User: The target is a DUF2116 family Zn-ribbon domain-containing protein from Crocinitomicaceae.

Target sequence: MKAVICENCKEEFKGRSNKKFCSSSCKNQFHNQRNKEKNALFTALNRQLQRNYSVLNQTFDIYRSSPVKLEILEKQGFSTDYHTHNFNAPDGSRYVMIYDLGYKHAFDNQVQIVQMEVELN

Starting nanobody, numbered sequentially: EVQLVESGGGLVQTGDSLRLSCAASGSTFNIDDMAWFRQAPGKQRELVARVAPNGSGDYADFAKVRFTISRDTAKQTVYLQMSSLRPEDTAVYYCAVVKDSKDYWGQGTQVTVSS

Modelled complex:
Amino acid sequence: MKAVICENCKEEFKGRSNKKFCSSSCKNQFHNQRNKEKNALFTALNRQLQRNYSVLNQTFDIYRSSPVKLEILEKQGFSTDYHTHNFNAPDGSRYVMIYDLGYKHAFDNQVQIVQMEVELN
Amino acid sequence: EVQLVESGGGLVQTGDSLRLSCAASGSTFNIDDMAWFRQAPGKQRELVARVAPNGSGDYADFAKVRFTISRDTAKQTVYLQMSSLRPEDTAVYYCAVVKDSKDYWGQGTQVTVSS
């Protein structure tokens, strides 16, 4: 048995070298705090994805697939760092997708927005 | 990177036809759209036409009737067939491509249409 430091309360206790918590109470407190931190991270990332989707949707309603300056989207809070997946179209174009809306890069720092249909059946 | 070389420009008369070519060389994988732009003296550069990887073309209004864009994927070359040329078509014509979220531009080729 060795002296080890509880990862929750930071107090020394005697245990096996791989034991992380001095009690079930400290174990539960540690995991509850970690889950709270994870949920905050998920919330922040999901907000940015939702904002990106909203910006694409509003822009698509006005311009459809006509090229639009990327800076116009960025001024509305759009970030190219956040997306759900990539789609390689049969014509060789590559789209960055946020759910059913996506964009590809065009000339002069512009993007073209597309909406993909979801086939149900 | 990608290098673009335009050719086919020159001095022609009103009503003539002219075919511009632009060959992409270097690292040419993942080339998306290819396009022609033009810039007349004292004016802003403007899109003439663009062509998707599958050959689908999209044109500025002034070009829809008289100009045809095409591409040869094997040669990574884009063409602009211009017909019924007019003095107002006088400009430097630039080739451009989109690759890896960046656009690359040629040095331009002069087209001059005399009356």
């Amino acid at each position: 048995m060795k002296a080890v430091i509880c990862e929750n309360c930071k107090e020394e206790f005697k245990g096996r070298s791989n034991k992380k918590f001095c009690s079930s109470s400290c174990k539960n407190q540690f995991h509850n705090q970690r889950n709270k931190e994870k949920n905050a991270l998920f919330t922040a990332l999901n907000r940015q994805l939702q904002r990106n989707y909203s910006v694409l949707n509003q822009t698509f309603d006005i311009y459809r697939s006509s090229p639009v300056k990327l800076e116009i989207l960025e001024k509305q809070g759009f970030s190219t760092d956040y997306h759900t997946h990539n789609f390689n179209a049969p014509d060789g174009s590559r789209y960055v997708m946020i759910y059913d809306l996506g964009y590809k890069h065009a000339f002069d720092n512009q993007v073209q927005i597309v909406q993909m249909e979801v086939e149900l059946n | 990177e990608v290098q673009l070389v335009e050719s086919g420009g020159g001095l022609v008369q009103t009503g003539d036809s002219l075919r511009l070519s632009c060959a992409a060389s270097g690292s040419t994988f993942n080339i998306d759209d290819m396009a022609w732009f033009r810039q007349a003296p004292g004016k802003q550069r403007e899109l003439v036409a663009r062509v998707a990887p599958n050959g689908s073309g999209d044109y500025a209004d002034f070009a829809k009737v008289r100009f045809t864009i095409s591409r040869d994927t094997a040669k990574q070359t884009v063409y602009l067939q211009m017909s019924s040329l007019r003095p107002e078509d006088t400009a430097v014509y630039y080739c451009a491509v989109v690759k890896d979220s960046k656009d690359y531009w040629g040095q331009g080729t002069q087209v001059t249409v005399s009356s």

Advisor: All structures and binding outcomes here are computed predictions, not measurements.

User: Nanobody Ala35, in CDR1, rests against Phe107 on a target strand. Is Ala35Pro predicted to be better, worse or a tie?

Advisor: Far worse, with no reliable binding pose. Proline lacks a backbone NH and may distort the nanobody beneath Phe107.

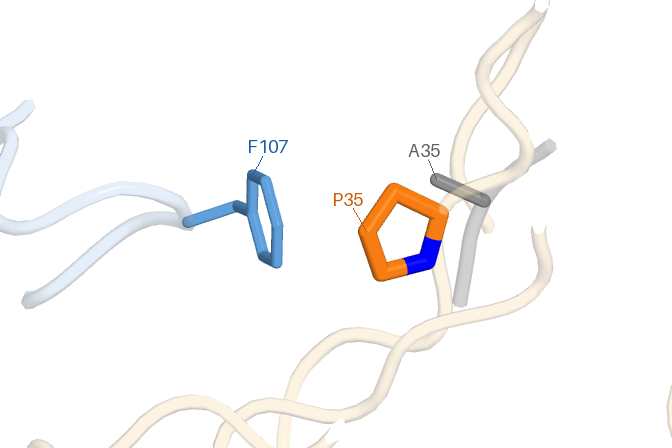
Ala35Pro beside Phe107, with the old side chain gray, the new one orange and the target blue. In every panel, a dashed line is a polar contact in that particular model; the text counts only contacts that most of the models share.

User: Val97 in CDR3 only grazes the target's Phe107. Will the target be bound less tightly after Val97Ile?

Advisor: No, about equally tightly in the prediction, so the parent stays. Isoleucine also just grazes the ring, while nanobody Asp33 stops packing against it. The extra carbon seems to add nothing.

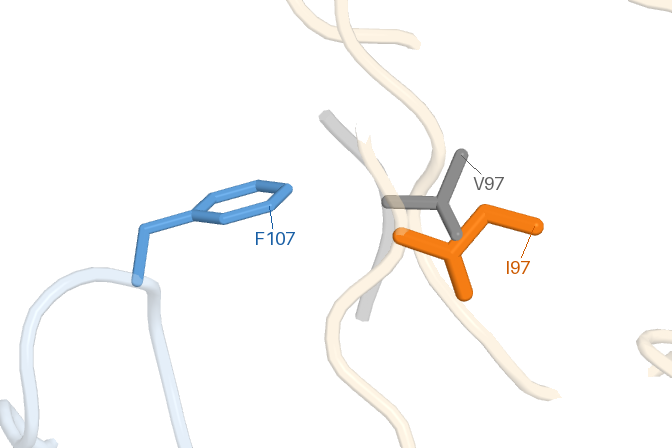
Val97Ile with target Phe107.

User: Ala52 in CDR2 brushes the target's loop residue Asp91, and Val98 in CDR3 lies against its His105, Ala106 and Phe107. What are Ala52Ser and Val98Met together likely to do to binding?

Advisor: Likely enhance it, making this variant the parent. Ser52 packs against Asp91 and hydrogen-bonds to its backbone, while Met98 covers the same strand residues as valine. Either the new bond or methionine's flexible reach could be responsible.

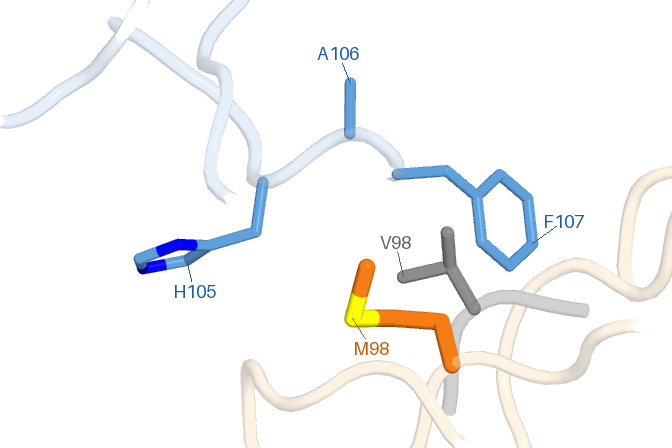
Val98Met with target His105, Ala106 and Phe107.

User: Ser52 now holds that bond to Asp91. Rate Ser52Phe as positive, negative or null for affinity.

Advisor: Positive, most likely, and it is carried forward. Phe52 gives up the bond but still lies against Asp91, and nanobody Arg50 gains a hydrogen bond to target Gln112. Filling space here may matter more than serine's bond.

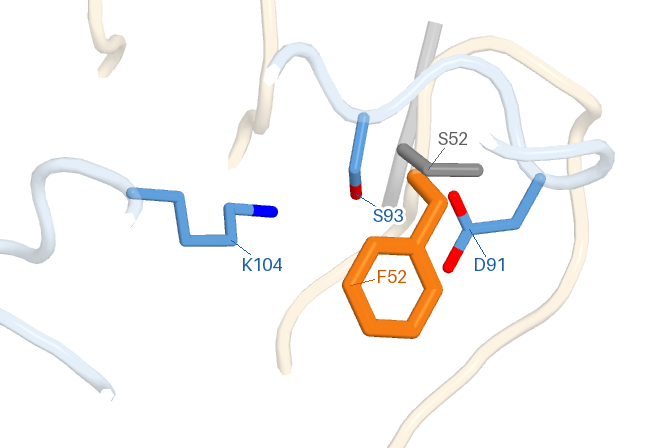
Ser52Phe with target Asp91, Ser93 and Lys104.

User: Pro53 in CDR2 sits against target Gly92, and Ser101 in CDR3 hydrogen-bonds to target His105. Pro53Ser with Ser101Glu: keep or toss?

Advisor: Toss; predicted binding worsens. Ser53 only skims Asp91 and Gly92, and Glu101 touches His105 without the hydrogen bond. Either loss could account for it.

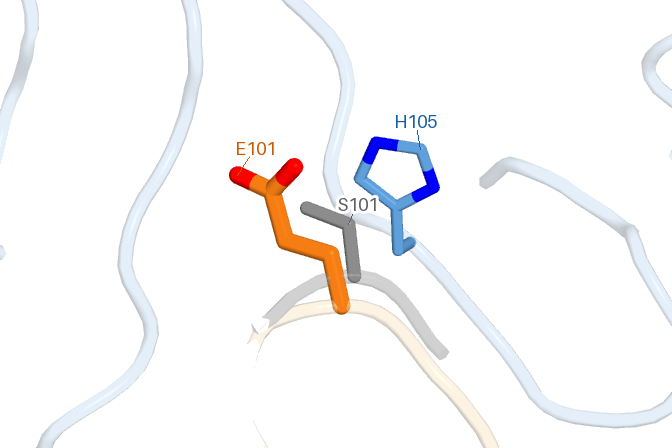
Ser101Glu with target His105.

User: Phe52 leans on the target's Asp91. Is binding preserved, improved or reduced following Phe52Arg?

Advisor: Roughly preserved, as modelled, so Phe52 stays. Arg52 packs against Asp91 and forms a salt bridge with it, and nanobody Asp32 pairs with target Lys104. The cost of stripping water from these charges may offset their attraction.

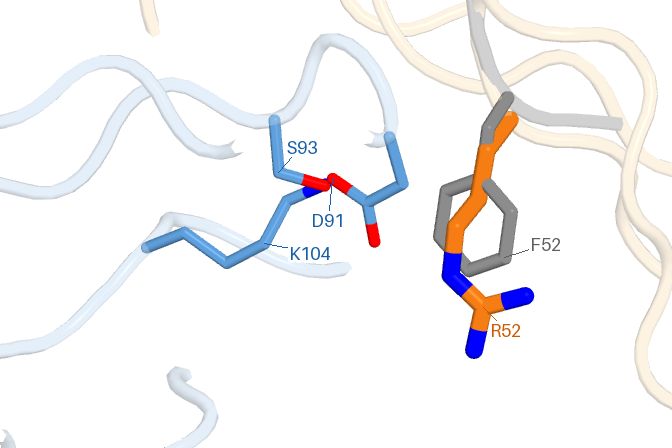
Phe52Arg with target Asp91, Ser93 and Lys104.

User: Asn54 in CDR2 shares a backbone hydrogen bond with target Asp91, and Ala96 in CDR3 contacts target Phe107. Is Asn54Glu plus Ala96Val better, worse or a tie?

Advisor: Far worse, by prediction. Both positions keep their contacts, but nanobody Trp105 loses its packing against Phe107. Valine may crowd the ring, or glutamate may repel Asp91.

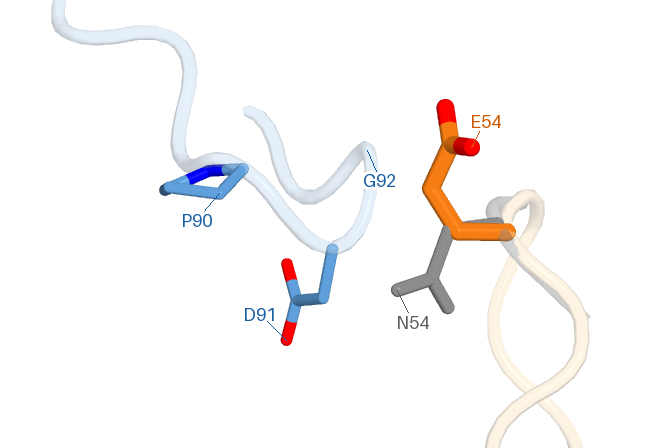
Asn54Glu with target Pro90, Asp91 and Gly92.

User: Asp32 in CDR1 forms a salt bridge with target Arg94. Asp103 in CDR3 touches target Phe107 and hydrogen-bonds to the backbone of Asp108, close to that residue's negative charge. Will the target be bound less tightly after Asp32Tyr and Asp103Phe?

Advisor: Yes, far less tightly is the prediction, and no dependable pose emerges. Two rings replace two polar anchors, and their effects cannot be separated here.

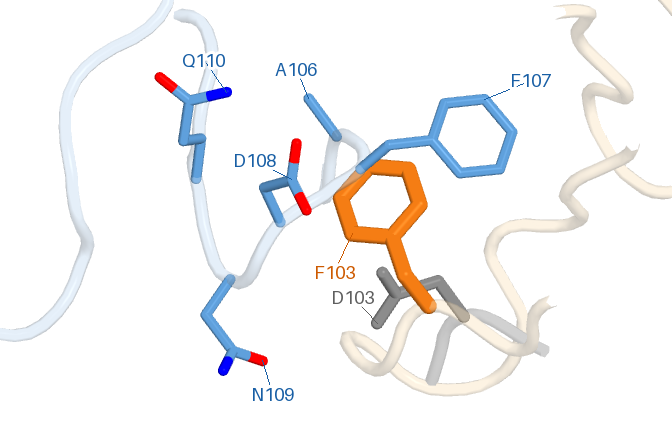
Asp103Phe laid onto the parent's pose, with target Phe107, Asp108 and their neighbors.

User: Back at Ala35, against the target's Phe107, what's Ala35Phe likely to do to binding?

Advisor: Likely diminish it sharply; the complex cannot be modelled with confidence. Together with the proline result, this suggests that Phe107 needs the room alanine leaves.

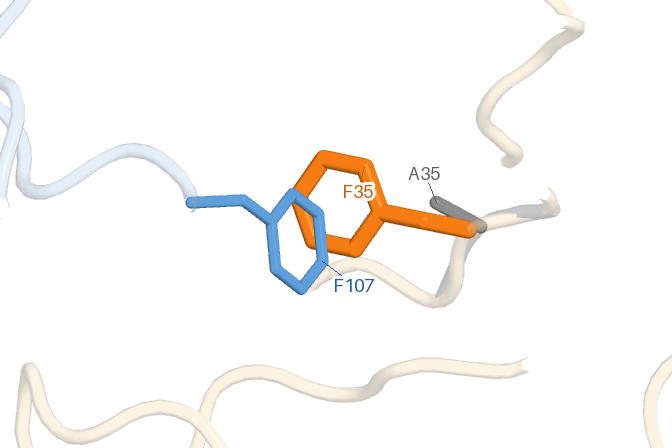
Ala35Phe laid onto the parent's pose, with target Phe107.

User: Ser101 touches and hydrogen-bonds to the target's His105. Rate Ser101Leu as positive, negative or null for affinity.

Advisor: Strongly negative, most likely. Leucine keeps the contact but cannot make the bond. A small polar side chain seems to suit this spot beside histidine.

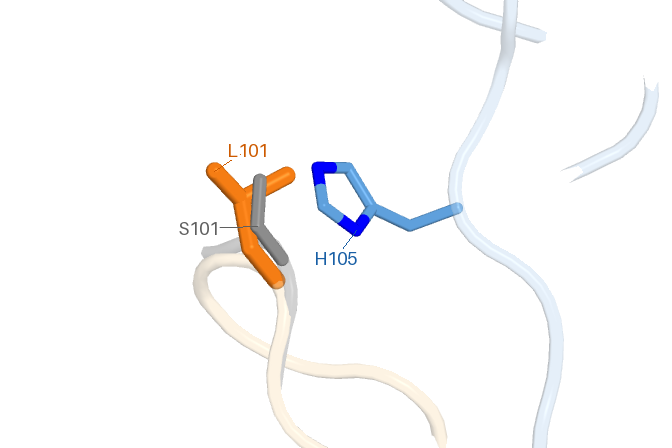
Ser101Leu with target His105.

User: Pro53 rests on the target's Gly92. Pro53Tyr: keep or toss?

Advisor: Toss; predicted binding worsens greatly. Tyr53 hardly reaches Asp91 and Gly92, and Asp91 loses both its packing with Phe52 and its backbone bond with Asn54. Proline probably holds CDR2 in a shape that fits.

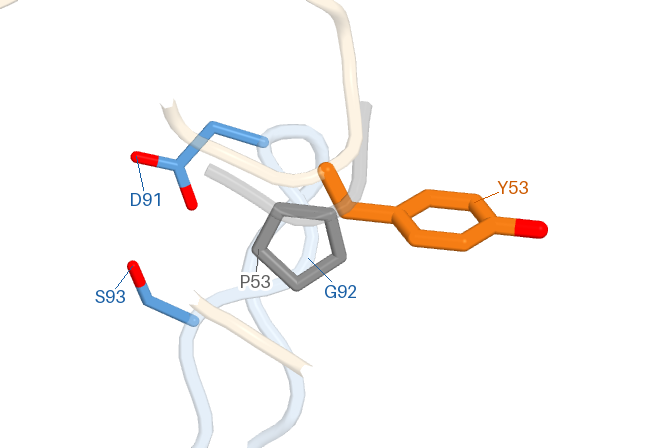
Pro53Tyr with target Asp91, Gly92 and Ser93.

User: Ser56 in CDR2 brushes target Asp91, and Asp103 contacts target Phe107 and Asp108. Is binding preserved, improved or reduced following Ser56Ala and Asp103Asn?

Advisor: Greatly reduced, as modelled. Ala56 has no consistent contact, and Asn103 keeps only Phe107. The nanobody shifts: its Arg45 loses a salt bridge to Asp108, Arg50 leaves Gln112, and Phe52 leaves Asp91. New bridges from its Asp32 to Lys104 and Asp100 to Arg94 apparently do not compensate.

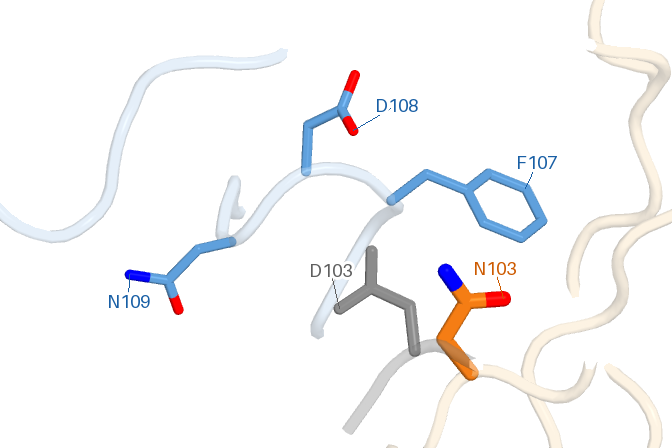
Asp103Asn with target Phe107, Asp108 and Asn109.

User: In the parent, Asp32 pairs with the target's Arg94. Is Asp32Phe alone better, worse or a tie?

Advisor: Far worse in the prediction, with no convincing pose. As with the tyrosine variant, this suggests that the target's basic residues favor an acid here.

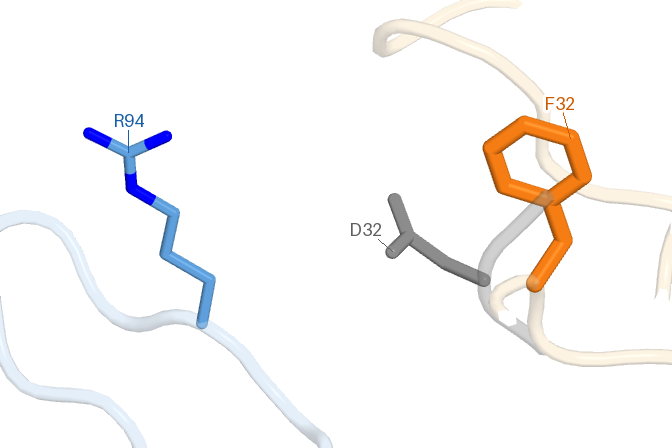
Asp32Phe with target Arg94.

User: Ala35 meets target Phe107, and Pro53 meets target Gly92. Will the target be bound less tightly after Ala35Val and Pro53Val?

Advisor: Yes, predicted binding falls steeply and the pose becomes uncertain. Each position has already fared badly when changed alone, so crowding at 35 or a looser CDR2 could explain it.

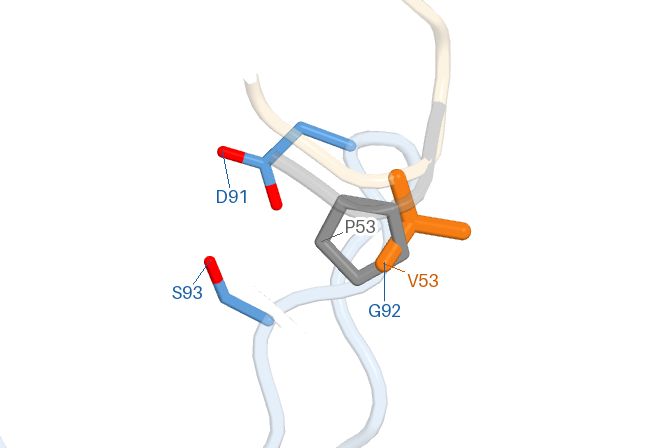
Pro53Val with target Asp91, Gly92 and Ser93.

User: Asn30 in CDR1 grazes target Arg94, and Met98 spans target His105, Ala106 and Phe107. What are Asn30Trp and Met98Tyr likely to do to binding?

Advisor: Likely diminish it greatly, leaving no trustworthy pose. A rigid tyrosine may fit the strand poorly, though the bulky tryptophan could equally be at fault.

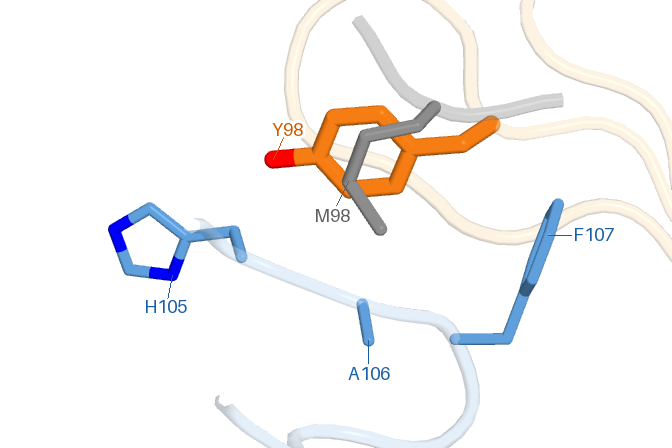
Met98Tyr with target His105, Ala106 and Phe107.

User: Phe52 contacts target Asp91, and Met98 covers that same strand. Rate Phe52Tyr with Met98Ile as positive, negative or null for affinity.

Advisor: Negative, most likely. Tyr52 only skims Asp91, Ser93 and Lys104; Ile98 keeps Ala106 and Phe107 but misses His105; and Arg50 loses its bond to Gln112. Looser packing at either position may be the cause.

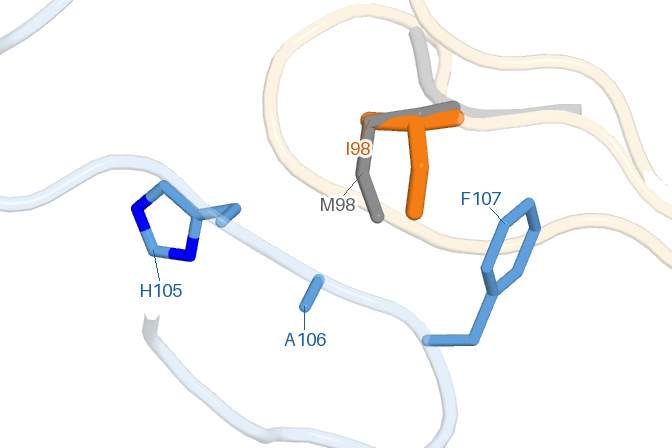
Met98Ile with target His105, Ala106 and Phe107.

User: Asp103 touches target Phe107 and bonds to the backbone of Asp108. Asp103Leu: keep or toss?

Advisor: Toss; predicted binding worsens sharply. Leu103 retains only Phe107, and the pose moves, breaking the Arg45 bridge to Asp108, the Arg50 bond to Gln112 and the Phe52 contact with Asp91. Asp32 gains Lys104, Arg50 reaches Phe107 and Pro53 meets Asp91. Removing the repulsion between the aspartates is apparently not enough.

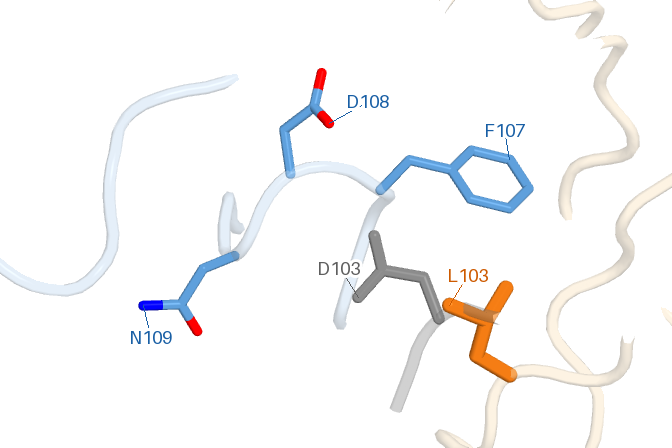
Asp103Leu with target Phe107, Asp108 and Asn109.

User: Starting again from Asp103, with those contacts to Phe107 and Asp108, is binding preserved, improved or reduced following Asp103Pro?

Advisor: Improved, as modelled, and this becomes the parent. Pro103 keeps Phe107, and the pose shifts with the same three losses seen for leucine. Nanobody Asp32 now bridges to Lys104 and packs against Ser93, while framework Phe37 meets Asp108. The contacts alone hardly explain the contrast with leucine; proline may stiffen CDR3 in a favorable shape.

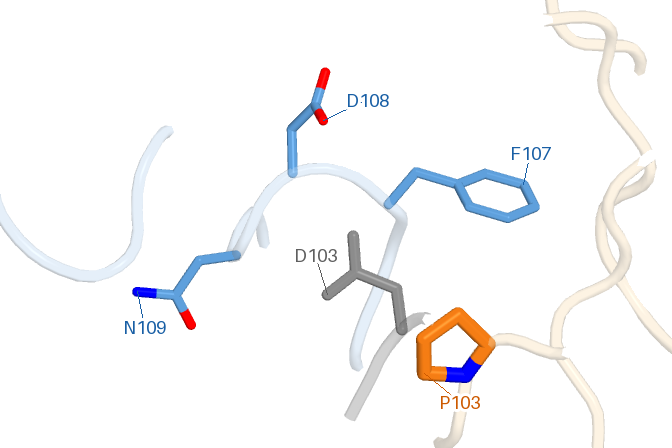
Asp103Pro with target Phe107, Asp108 and Asn109.

User: Which design is best overall?

Advisor: The one carrying Ala52Phe, Val98Met and Asp103Pro. It is predicted to bind far better than the starting nanobody, with a confidently modelled interface.

Final sequence: EVQLVESGGGLVQTGDSLRLSCAASGSTFNIDDMAWFRQAPGKQRELVARVFPNGSGDYADFAKVRFTISRDTAKQTVYLQMSSLRPEDTAVYYCAVMKDSKPYWGQGTQVTVSS

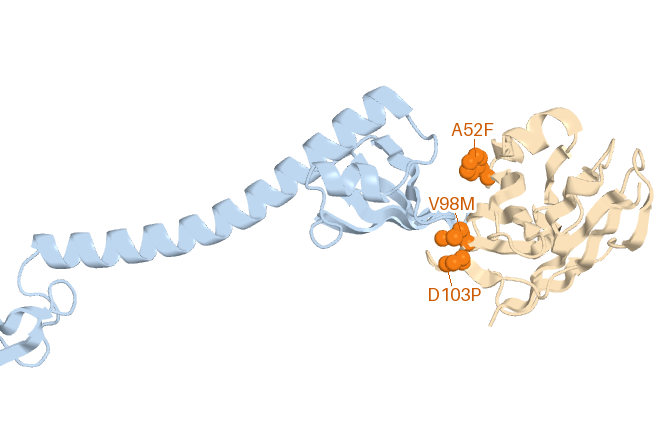
The final complex, with the target pale blue, the nanobody pale orange and the side chains that differ from the start as orange spheres.

User: What does this target want from a binder?

Advisor: The predictions favor a snug, largely nonpolar pocket for the target's Phe107, formed by nanobody Asp33, Ala35, Phe37, Ala96, Met98 and Pro103. Positions 35 and 96 seem best kept small, with flexible Met98 along the strand and small, polar Ser101 beside His105.

They also favor acids facing the target's basic residues: Asp32 and Asp33 at Lys104, and Asp100 at Arg94. In CDR2, position 52 suits a large side chain, with Phe52 finally resting on target Pro67 and Gln112. Pro53 lies against Asp91, and Arg50 hydrogen-bonds to Gln110.

They argue against enlarging Ala35, putting an aromatic ring at 32, replacing Pro53, or using leucine at 101 or 103. At 103, proline is the only replacement tried that is predicted to help.